# A nanobody interface with serine O-acetyltransferase

## The starting design

The starting design is a 118-residue nanobody modelled against serine O-acetyltransferase from Lactobacillaceae.

Target sequence: MEPIRIGILNLMQNKIETMHNFQKALDLDNVELTFYYSATRYVDRVLDSEITDNMRPLDLEEIKNLDGFIISGSPVEKLDFPQVSYFDEINDLIDQLNQTDIPQLYVCWGAMAALNRIYNIQKKLLPHKVFGIFQNQILKDSKYLENISDNFPAPHARYAEMDHEEMQNNPHLSIKAISENGLLTLAEAVDKNQTFIFSHLEYQKDGLDKEYRRELASPKAKQPLPALNYYSPLDKKPTFAWKQTQLNFYHNWLQSVSEYKLTTC

Starting nanobody: QVQLVESGGGLVQPGGSLRLSCVASGFPVDEHTMNWFRQAPGKEREFVAGVAIFDDFTYYADSVKGRFTVSRDDAKNTVYLQMNSLKPEDTGVYYCKRAETVLAPALWGQGTQVTVSS

Numbering is sequential along each chain rather than following an antibody scheme, and every residue discussed above position 118 is the target's.

The nanobody sits over the target's E180–L183 loop. In CDR1, T33 and N35 hydrogen-bond to the backbone of N181 and E180, respectively. In CDR2, F54 lies against L126, P127 and L183, F57 against H164 and Q168, and Y59 against I178 and G182, while D55 hydrogen-bonds to H164. CDR3 pairs K97 with E180 in a salt bridge and extends toward L225, L228 and N229. Framework F47 covers Q137 and L139.

All structures and effects on binding are computed by a model, not measured. Each design is built on, and compared with, the best so far, called the working design.

## The central loop and its surroundings

Design 1, T33S, is predicted to leave binding about the same. Serine still touches the target's N181 but loses the backbone hydrogen bond, while binder A99 gains contact with E180. Threonine's methyl group appears dispensable, but the starting design stays.

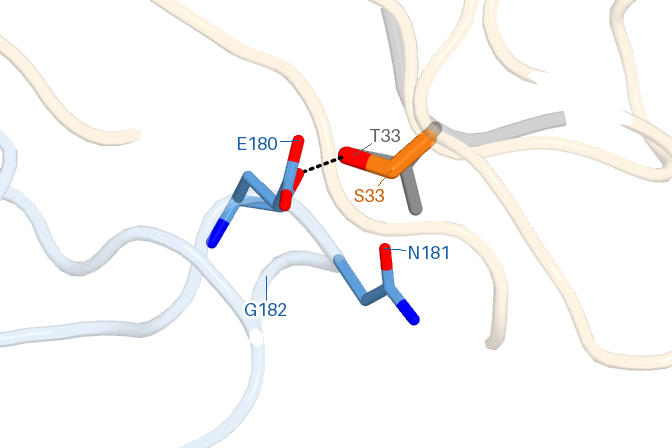
T33S beside target E180, N181 and G182, with the old side chain gray, the new one orange and target residues blue. The close-ups each come from a single predicted structure, whose polar contacts are dashed; only those that persist from model to model count as bonds in the text.

Design 2 combines F54Q and Y59V and is predicted to bind far worse. The model cannot place it reliably. F54 covered a hydrophobic patch poorly suited to glutamine, and valine may be too short to replace Y59 against I178 and G182. Either could be responsible.

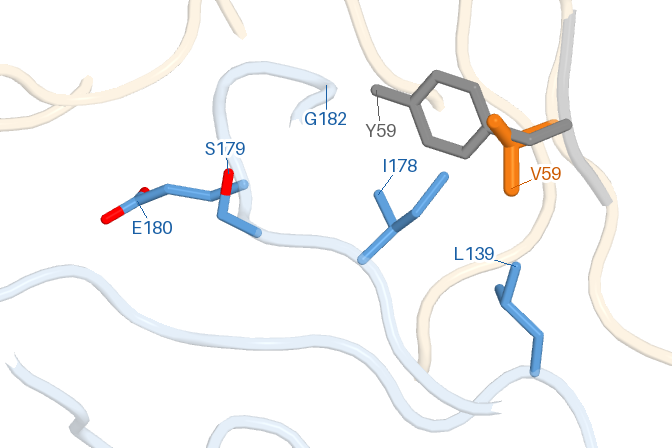
Y59V laid onto the earlier pose, near target L139 and I178–E180.

With D55T and A99K, design 3 shows a steep fall in predicted affinity. Its placement is also uncertain. Threonine removes the carboxylate that bonded to H164, and lysine may crowd the spot where alanine met N181.

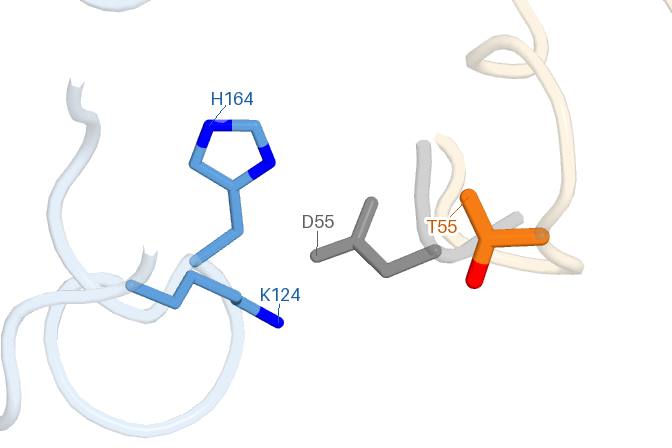
D55T laid onto the earlier pose, near target K124 and H164.

Design 4, L103W, makes little difference to predicted binding. Leucine had no stable target contact and tryptophan only grazes L225, suggesting a peripheral position. It is not kept.

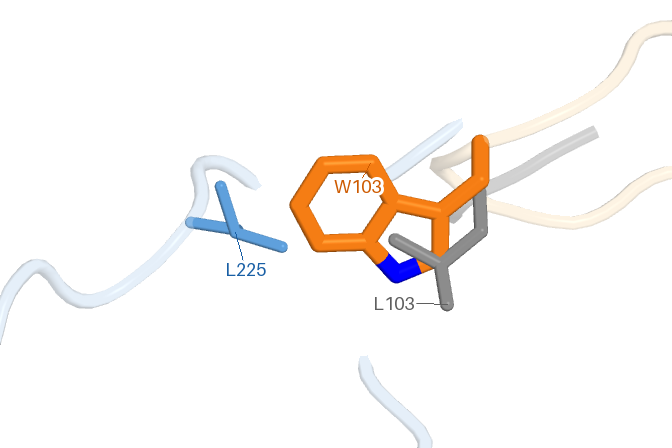
L103W near target L225.

T33F and F57P, in design 5, are predicted to impair binding severely. No dependable complex emerges. Phenylalanine may not fit against N181, while proline removes the ring lying on H164 and Q168 and could distort CDR2.

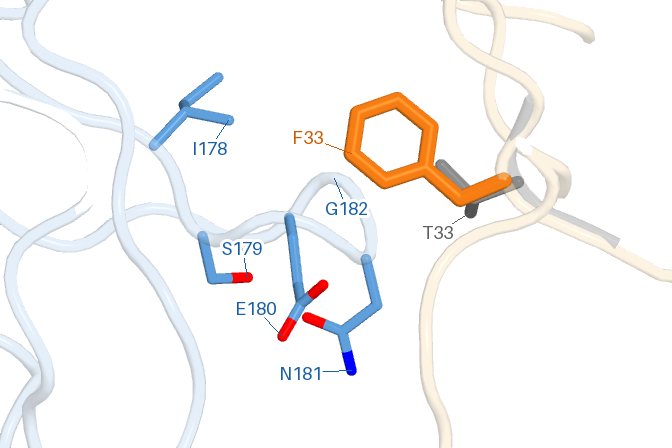
T33F laid onto the earlier pose, beside target I178–G182.

## CDR3 and the L225–N229 loop

Design 6, V102Y, is predicted to improve binding greatly and becomes the working design. Tyrosine meets the same target leucines as valine, L225 and L228, and its broad ring plausibly covers them better. Elsewhere, binder D62 gains contact with K140, and E100 loses contact with L228.

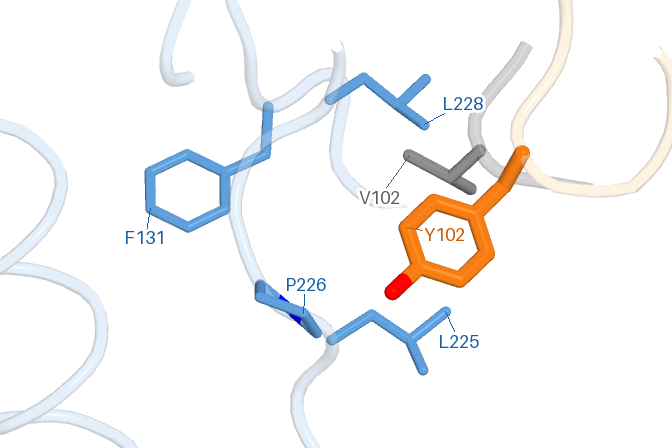
V102Y among target F131, L225, P226 and L228.

Design 7 carries E100D and Y102V and is expected to be a weaker binder. Aspartate preserves the hydrogen bond to N229, but valine now reaches only L228. Reduced coverage of the leucines is a plausible cause, though the shorter acid could contribute.

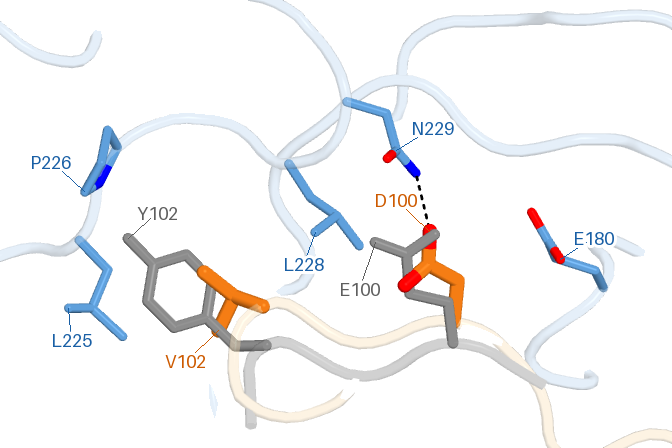
Y102V and E100D near target E180, L225, L228 and N229.

For design 8, F57Y with Y102D, predicted affinity falls sharply. The model finds no convincing arrangement. Aspartate would put a charge against the leucines, and the added hydroxyl at 57 may fit poorly near H164 and Q168.

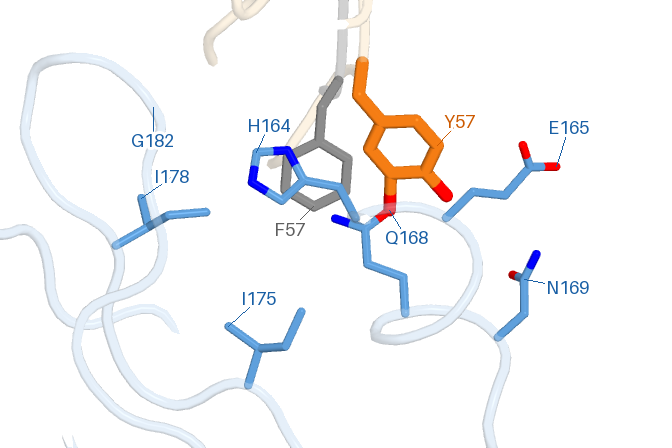
F57Y near target H164, Q168 and I178.

Design 9 introduces F54L and Y102P and is predicted to bind much worse. F54 in the working design touches L126, P127 and E161, whereas leucine retains only E161. Proline keeps L228 but loses L225. Binder D62 also leaves the target's K140, which now has the like-charged K65 nearby. Both mutations give up hydrophobic contact, which may explain the decline.

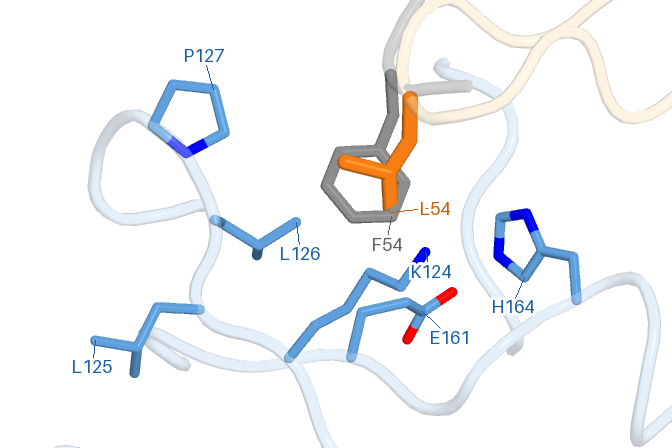
F54L near target L126, P127, E161 and H164.

## The flanks of CDR2

T33D and Y59W, in design 10, are predicted to weaken binding greatly. The binding mode is unresolved. Aspartate would bring negative charge near the target's E180, and tryptophan may be too wide for the site tyrosine fills among L139, I178 and G182.

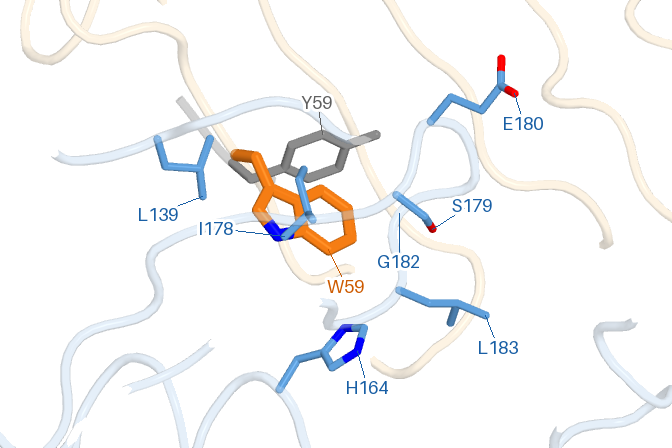
Y59W near target L139, I178, E180 and G182.

Design 11, T58H with Y102F, is expected to be a far weaker binder. Position 58 goes from brushing Q168 to forming a backbone hydrogen bond with it. Phenylalanine leaves the leucines for I133, F134, Q135 and N229, indicating a shifted pose. The tyrosine hydroxyl may matter, but the histidine could equally drive the shift.

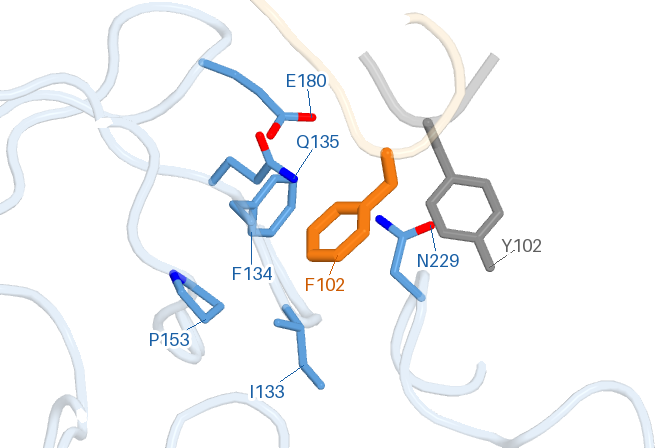
Y102F near target I133–Q135 and N229, with the old binder laid onto the new pose.

With I53W and T101S, design 12, predicted affinity rises, and both mutations are carried forward. Isoleucine made no lasting contact, whereas tryptophan rests on P127 and H128, ring-shaped residues that suit a flat indole. Position 101 only skims L228 before and after. Binder F57 also gains I178, and A99 gains N181. The contacts point toward tryptophan, although neither mutation is tested alone.

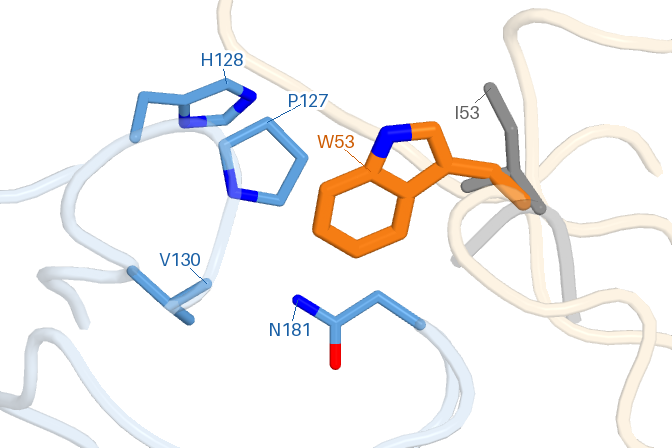
I53W near target P127, H128, V130 and N181.

## CDR1 and CDR3 around N181

Design 13 pairs T33V with S101G and is predicted to impair binding heavily. It has no trustworthy placement. Valine resembles threonine in shape but lacks a hydroxyl to offer N181, while glycine removes a marginal L228 contact and may loosen CDR3.

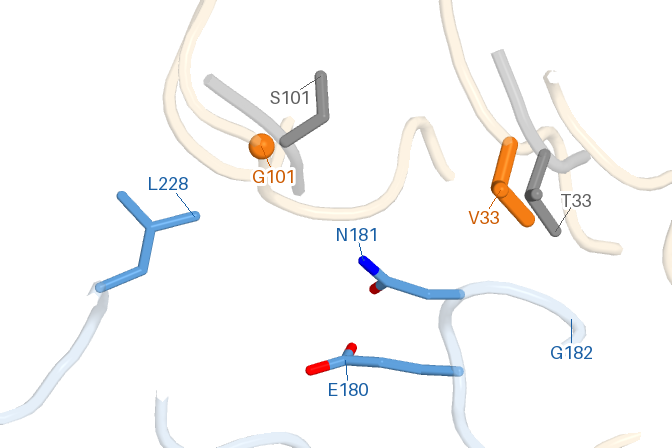
T33V and S101G near target E180–G182 and L228.

Design 14, T33S with E100P, is predicted to strengthen binding and becomes the working design. Here serine keeps both the packing and the hydrogen bond at N181. Position 100 trades its bond to N229 for contact with F134 and E180 and a backbone hydrogen bond to N181. Proline may stiffen CDR3, and it removes an acid near E180. The neutral result for T33S alone suggests that proline matters more, though the background has since changed.

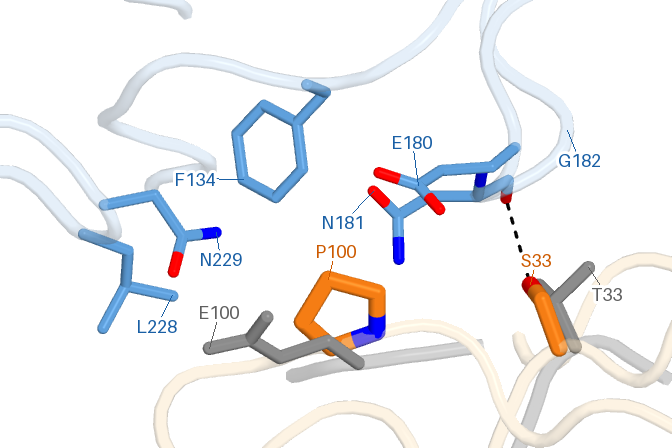
E100P and T33S near target F134, E180, N181 and N229.

S33Y and D55T leave design 15 with far lower predicted affinity. The model cannot settle on a complex. Tyrosine probably crowds N181, and threonine may not reproduce aspartate's bond and fit with H164. Their effects cannot be separated.

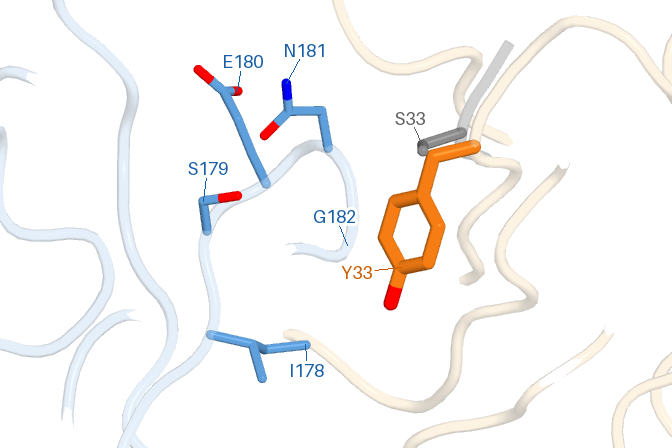
S33Y beside target I178–G182, laid onto the earlier pose.

Design 16, Y102V alone, is predicted to bind worse. Both residues touch L225, and binder W53 even gains N181, so the contacts alone do not explain the loss. The result agrees with design 6 in favoring the larger tyrosine.

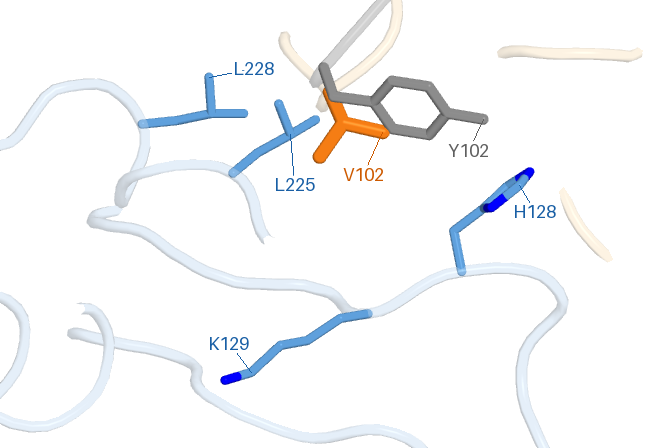
Y102V near target H128, K129, L225 and L228.

Design 17, A99R, is predicted to weaken binding drastically. No reliable pose remains. Alanine fits against E180 and N181, and although arginine might seem a good partner for E180, there is probably too little room. Lysine in design 3 is consistent with this reading.

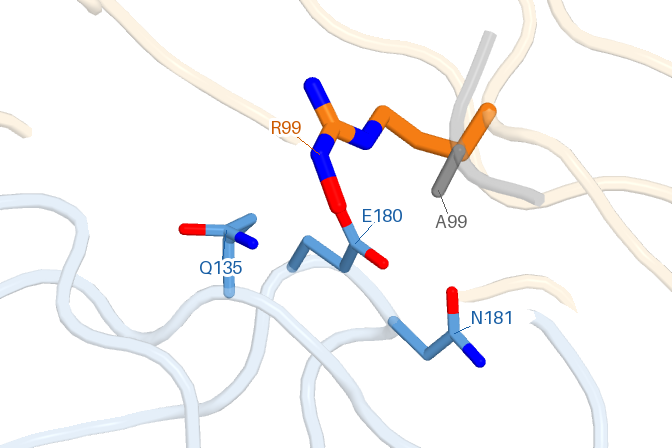
A99R near target Q135, E180 and N181.

## The assembled interface

The best overall is design 14, which carries T33S, I53W, E100P, T101S and V102Y. It is predicted to bind far better than the starting design, and its interface is modelled with confidence.

Final nanobody: QVQLVESGGGLVQPGGSLRLSCVASGFPVDEHSMNWFRQAPGKEREFVAGVAWFDDFTYYADSVKGRFTVSRDDAKNTVYLQMNSLKPEDTGVYYCKRAPSYLAPALWGQGTQVTVSS

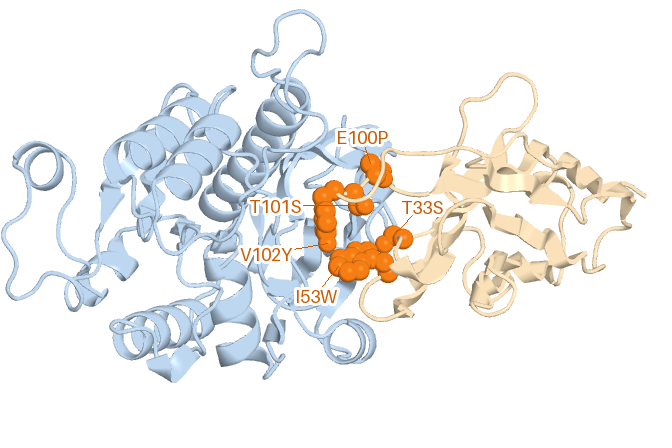
The final complex, with the target pale blue, the binder pale orange and side chains that differ from the start as orange spheres.

## What the target asks of a binder

Against the target's E180–N181 loop, the predictions favor compact binder residues: serine or threonine at 33, alanine at 99 and, probably, proline at 100. N35 and K97 supply a hydrogen bond and a salt bridge there, although neither is varied.

Around this center they favor aromatic side chains. The best-supported is Y102 against L225. W53 covers P127 and H128, F54 the L126–L183 patch, F57 the helix bearing H164 and Q168, and Y59 the surface at I178 and G182. Framework F37 and F47 meet Q137, and D55 provides a polar partner for H164. Position 103 appears to contribute little.

The predictions argue against a long basic residue at 99 and a return to valine at 102. More tentatively, because the evidence comes from paired mutations, they disfavor bulky, acidic or purely hydrophobic residues at 33, other replacements at 102, and changes to F54, D55, F57 or Y59, even between aromatics.